# Antibody variants against a Tybeckvirinae mRNA interferase

Target, the mRNA interferase from Tybeckvirinae: MLVNNERIERGNVYYADLGERQNSRDAVQRGRRPVLVVSNNLANKYSPAITIVPLTTRNKHHLPTHVEFELPNHGEMVSNTALCEQVRTINVDQLYFKIGVLDDDIMKEVNKCLGVALSL

Starting antibody Fv, with heavy (HC) and light (LC) chains each numbered sequentially: VH: QVQLVQSGAEVKKPGASVKVSCKASGYTLTQALINWMRQAPGQGLEWMGWIKPFVFKPTYADKFQGRVTFTLDTSISTAYMELSRLRSDDTAVYYCARGTTYELGPGFPFGIWGQGTLVTVSS VL: DVVMTQSPLSLPVTLGQPASISCRSSQSLLNDDGDNYLHWYLQKPGQSPQLLIYLASKRFSGVPDRFSGSGSGTDFTLKISRVEAEDVGVYYCMQVLHTPHTFGQGTKLEIK

Every structure and effect described here comes from computational prediction rather than measurement.

## 1. HC G105R

For HC G105R, predicted affinity goes down. In the starting design, which is the first parent, HC Gly105 of CDR-H3 only grazes target Tyr15. The arginine candidate cannot be placed reliably, so the cause is uncertain, though the loop may lack room for a long side chain. The parent is kept.

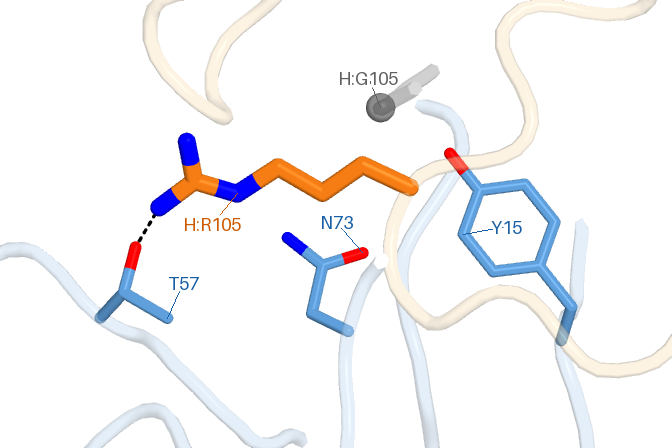
HC G105R near target Tyr15, Thr57 and Asn73, with the old residue gray, the new one orange and target residues blue. Only one of the repeated predictions is pictured each time, with dashes for its possible hydrogen bonds; only those that persist from model to model count as bonds in the text.

## 2. HC F54L

With HC F54L, the binder's predicted hold on the target tightens. The CDR-H2 phenylalanine lies against target Glu6, Ile8, Tyr14 and Leu95. Leucine gives up the first two but adds target Phe97, while HC Tyr102 loses contact with target Leu71. A smaller hydrophobic side chain probably fits these strand residues better. This candidate becomes the parent.

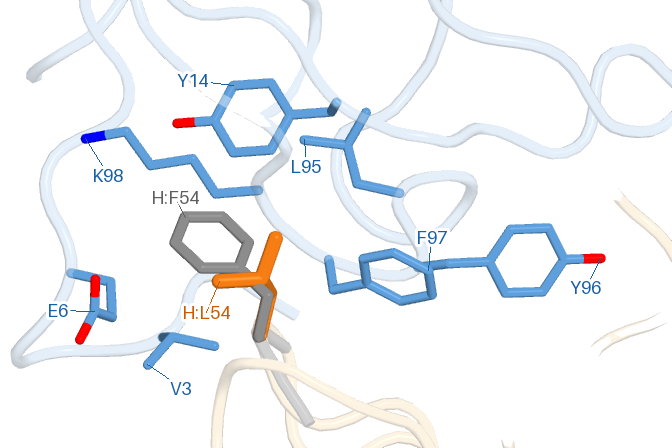
HC F54L with target residues including Tyr14, Leu95 and Phe97.

## 3. HC E103G, LC V96D and LC L97D

Due to HC E103G, LC V96D and LC L97D together, the modelled interaction is reinforced. In CDR-L3, LC Asp96 keeps valine's backbone hydrogen bond to target Arg32 and adds a salt bridge, while LC Asp97 loses leucine's faint contact there. HC residue 103 skims target Asn73 and His74 both before and after.

Elsewhere, HC Thr74 gains a hydrogen bond to target Asn4, HC Pro106 loses one to target Arg32, and HC Val55 leaves target Val92. The new charge pair is a plausible cause, but no mutation is tested alone. All three carry forward.

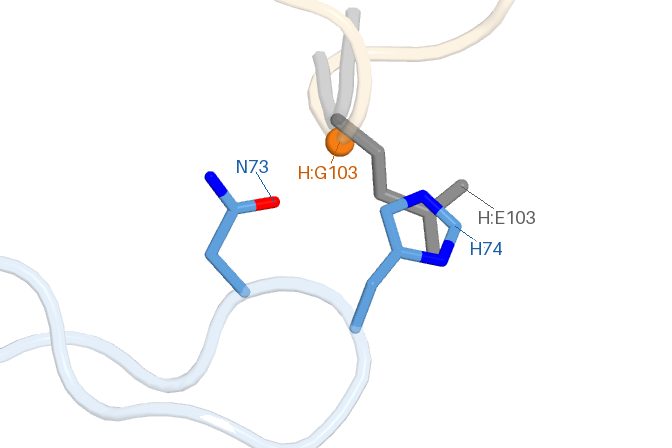
HC E103G beside target Asn73 and His74.

## 4. LC D32G

For LC D32G, predicted affinity falls sharply. LC Asp32, in CDR-L1, rests against target Arg21 in a salt bridge, and its backbone hydrogen-bonds to target Arg58. The glycine candidate has no dependable structure, but losing the charge and loosening the loop could both contribute. The aspartate stays.

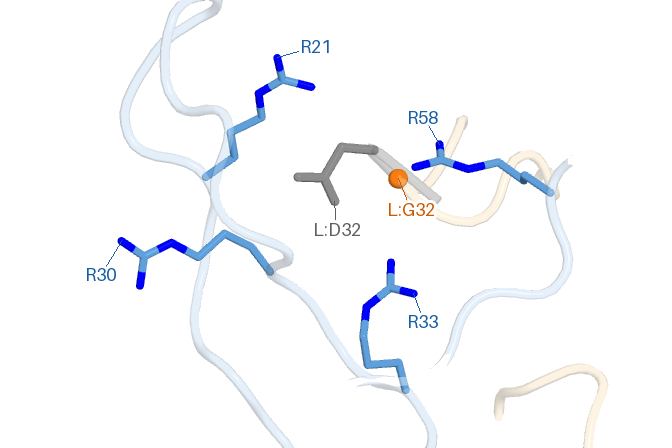
LC D32G with target Arg21, Arg30, Arg33 and Arg58.

## 5. HC G111D

With HC G111D, the predicted hold tightens greatly. Neither residue at this CDR-H3 position touches the target steadily, so direct contact does not explain the gain. Elsewhere, HC Thr30 and HC Lys52 gain hydrogen bonds to the backbone of target Lys98 and Leu95, respectively, and HC Thr101 meets target Phe97. HC Val55 loses contact with target Asp93, and LC Asp32 loses its bond to target Arg58.

Aspartate may act indirectly, by restricting a loop that glycine leaves flexible. This candidate is the new parent.

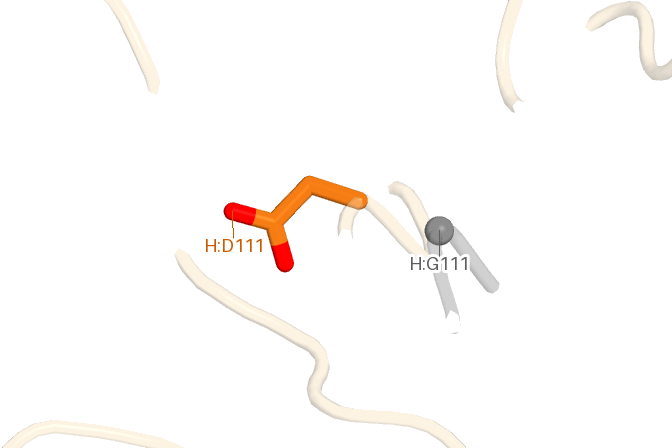
HC G111D, with no target residue near enough to draw.

## 6. HC T101L

Due to HC T101L, the computed interaction is severely undermined. Leucine preserves threonine's packing against target Tyr15 and Phe97, but the backbone hydrogen bond to target His74 disappears, as does the one from HC Leu104 to target Tyr15. The extra bulk probably displaces the CDR-H3 backbone. Threonine is retained.

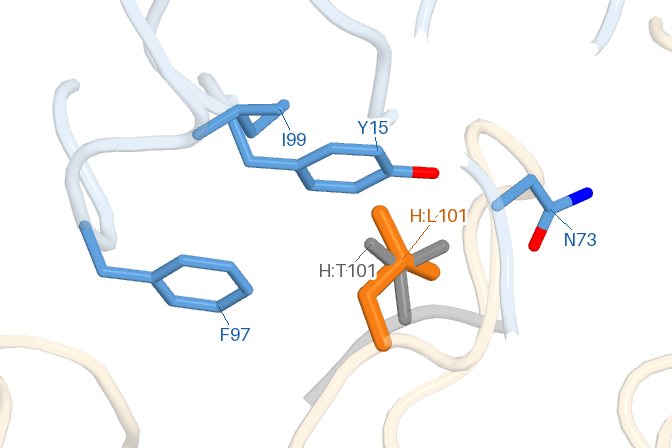
HC T101L with target Tyr15, Asn73, Phe97 and Ile99.

## 7. HC F56H, HC Y102S and LC G34E

For HC F56H, HC Y102S and LC G34E combined, predicted affinity drops. HC His56 only brushes target Asn4, where phenylalanine packs. HC Ser102 trades ring contact with target His74 for a backbone hydrogen bond, and LC Glu34 just reaches target Arg58, which glycine does not engage. HC Thr30 also loses its bond to target Lys98. Reduced aromatic packing may matter, but this candidate cannot separate the three effects. The parent stands.

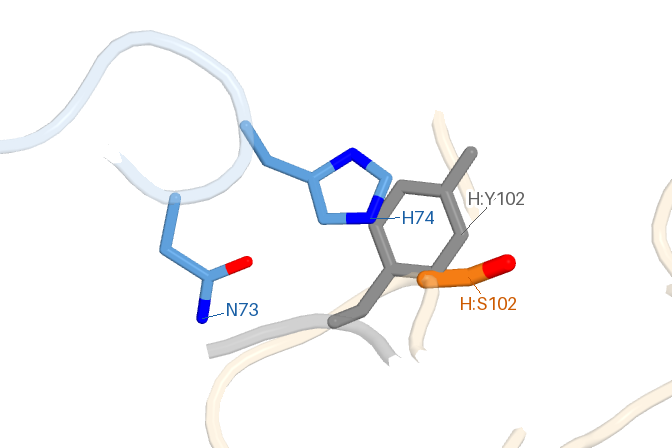
HC Y102S, one of the three mutations, near target Asn73 and His74.

## 8. HC Y102S

With HC Y102S alone, the modelled hold loosens. Serine hardly reaches target His74, against which tyrosine rests. Nearby HC Leu104 loses its hydrogen bond to target Tyr15 and its contact with target Leu71, and HC Thr30 again parts from target Lys98. The ring seems to help seat CDR-H3, and its removal could account for the previous result. Tyrosine stays.

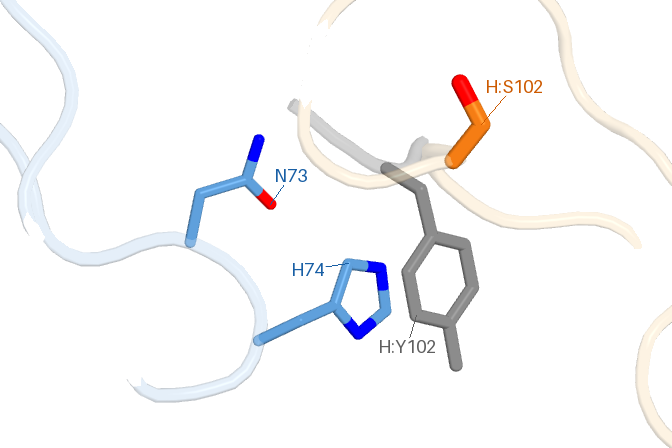
HC Y102S beside target Asn73 and His74.

## 9. HC T101N

Due to HC T101N, the predicted interaction is undermined. Asparagine retains threonine's contacts with target Tyr15, Phe97 and His74, so these do not explain the decline. However, HC Pro106 loses its backbone bond to target Arg32, which is present again in the current parent. As with leucine, a larger side chain may disturb the surrounding loop. The parent is unchanged.

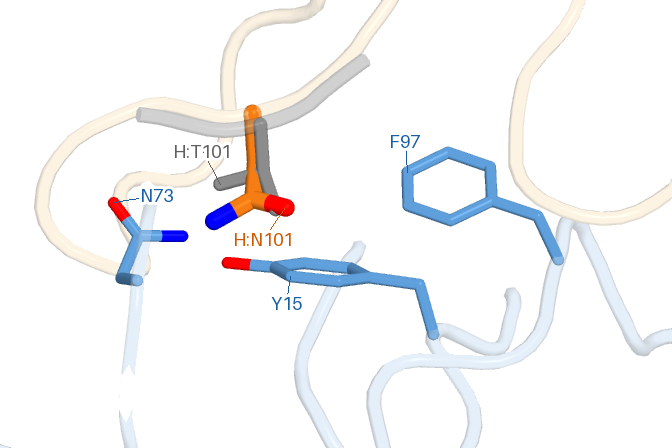
HC T101N with target Tyr15, Asn73 and Phe97.

## 10. HC L54F, HC L104I and LC D33I

For HC L54F, HC L104I and LC D33I together, predicted affinity falls steeply. HC Phe54 leaves target Tyr96 and Phe97 for Val3, Glu6 and Ile8. HC Ile104 shifts from target Leu71, Asn73 and Ile99 toward Pro34, Thr57 and Asn80. LC Ile33 still touches target Arg58 but cannot form aspartate's salt bridges to it and to target Arg33. Any of these changes could contribute, and none carries forward.

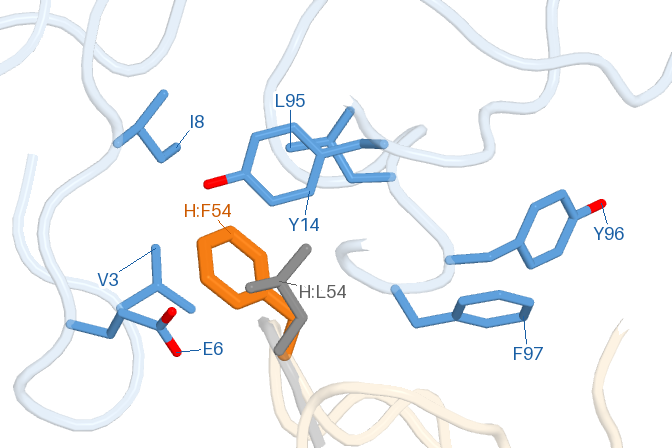
HC L54F with target residues including Val3, Glu6, Ile8 and Tyr14.

## 11. HC F108W

With HC F108W, the computed hold loosens. Both rings, in CDR-H3, sit among target Tyr15, Arg32, Tyr96 and Phe97. HC Pro53 gains contact with target Phe97, but HC Lys52 loses its hydrogen bond to target Leu95. The larger indole may nudge the adjoining interface out of position. Phenylalanine is kept.

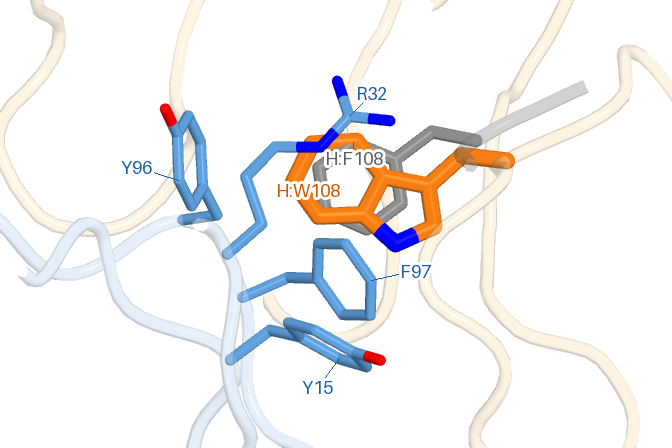
HC F108W among target Tyr15, Arg32, Tyr96 and Phe97.

## 12. HC K57Y

After HC K57Y, the modelled interaction is essentially undisturbed. The CDR-H2 lysine forms a salt bridge with target Asp93, whereas tyrosine makes no lasting contact. This charge pair apparently contributes little, as is common when water competes for both partners. The parent remains.

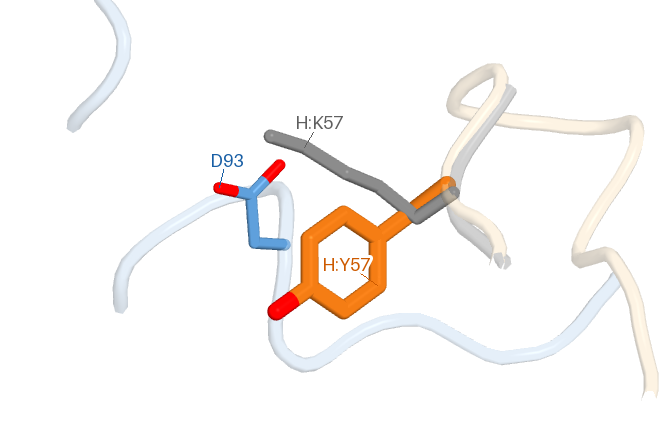
HC K57Y near target Asp93.

## 13. LC D33E

For LC D33E, predicted affinity is about flat. Aspartate forms salt bridges with target Arg33 and Arg58. Glutamate keeps the first and replaces the second with a backbone hydrogen bond. This basic patch seems to accept an acid of either length. The parent keeps aspartate.

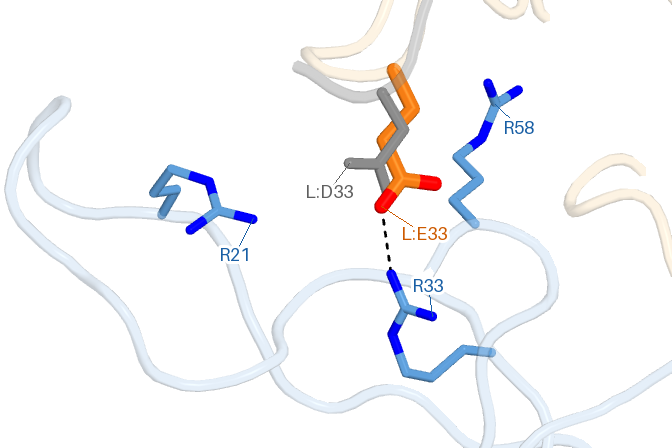
LC D33E with target Arg21, Arg33 and Arg58.

## 14. HC L54Y

With HC L54Y, the predicted hold loosens. Tyrosine adds contacts with target Val3, Glu6, Ile8 and Lys98, including a hydrogen bond to Glu6. It sacrifices leucine's packing against target Leu95 and Tyr96, and HC Lys52 loses its bond to target Leu95. As with phenylalanine, wider reach appears to be worth less than a close fit against the strand. Leucine stays.

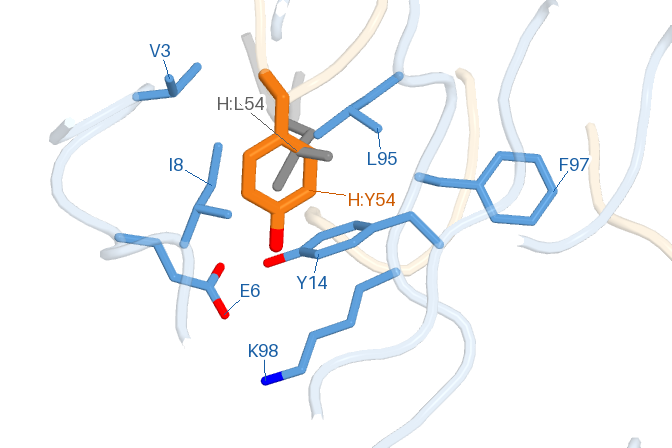
HC L54Y with target residues including Glu6, Tyr14, Leu95 and Phe97.

## 15. HC L54S, HC Y102D and LC Y37F

Due to HC L54S, HC Y102D and LC Y37F, the computed interaction is greatly undermined. HC Ser54 hydrogen-bonds to the backbone of target Tyr96 and Phe97 instead of packing against them. HC Asp102 leaves target His74 and only grazes Asn73, while LC Phe37 preserves contact with target Arg32. HC Thr30 and HC Lys52 lose their bonds to target Lys98 and Leu95. Lost nonpolar packing is a likely cause, though each mutation's share is unknown. The parent is retained.

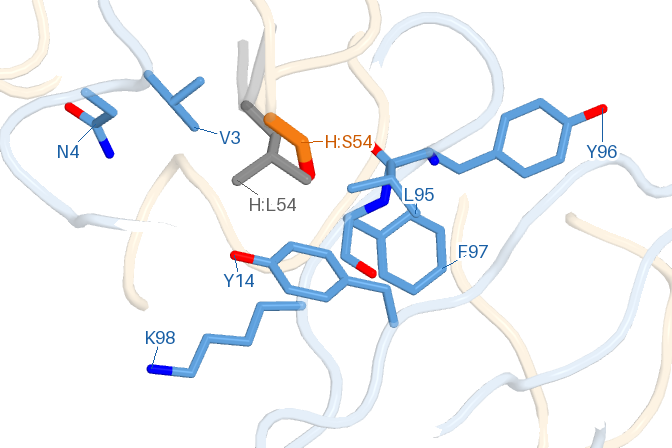
HC L54S with target residues including Tyr14, Leu95, Tyr96 and Phe97.

## The resulting design

The best design is candidate 5, which carries HC F54L, E103G and G111D with LC V96D and L97D. It is predicted to bind far better than the start, and its interface is modelled with confidence.

Final sequence: VH: QVQLVQSGAEVKKPGASVKVSCKASGYTLTQALINWMRQAPGQGLEWMGWIKPLVFKPTYADKFQGRVTFTLDTSISTAYMELSRLRSDDTAVYYCARGTTYGLGPGFPFDIWGQGTLVTVSS VL: DVVMTQSPLSLPVTLGQPASISCRSSQSLLNDDGDNYLHWYLQKPGQSPQLLIYLASKRFSGVPDRFSGSGSGTDFTLKISRVEAEDVGVYYCMQDDHTPHTFGQGTKLEIK

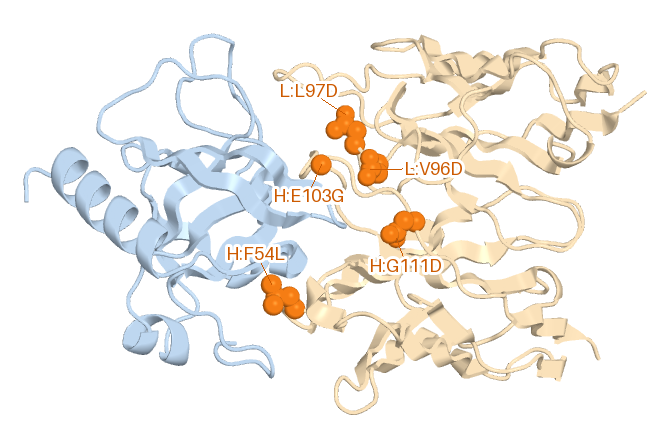
The final complex, with the target pale blue, the binder pale orange and side chains that differ from the start as orange spheres.

## What the target asks of a binder

The predictions favor well-fitted hydrophobic side chains against target Tyr14, Tyr15 and the strand from Leu95 to Phe97. Leucine suits HC 54 and phenylalanine suits HC 108, and the larger rings tried at each fare worse. In CDR-H3, they favor compact HC Thr101, aromatic HC Tyr102 beside target His74, and HC Asp111, despite its lack of steady contact.

On the light chain, the predictions favor acids facing the target's arginines. The clearest case is LC Asp32 at target Arg21. Combined mutations also support LC Asp96 at target Arg32 and an acid at LC 33, where aspartate and glutamate perform alike. The salt bridge from HC Lys57 appears dispensable.

The changes to avoid are arginine at HC 105, added bulk at HC 54, 101 or 108, loss of the ring at HC 102, and removal of the CDR-L1 acids.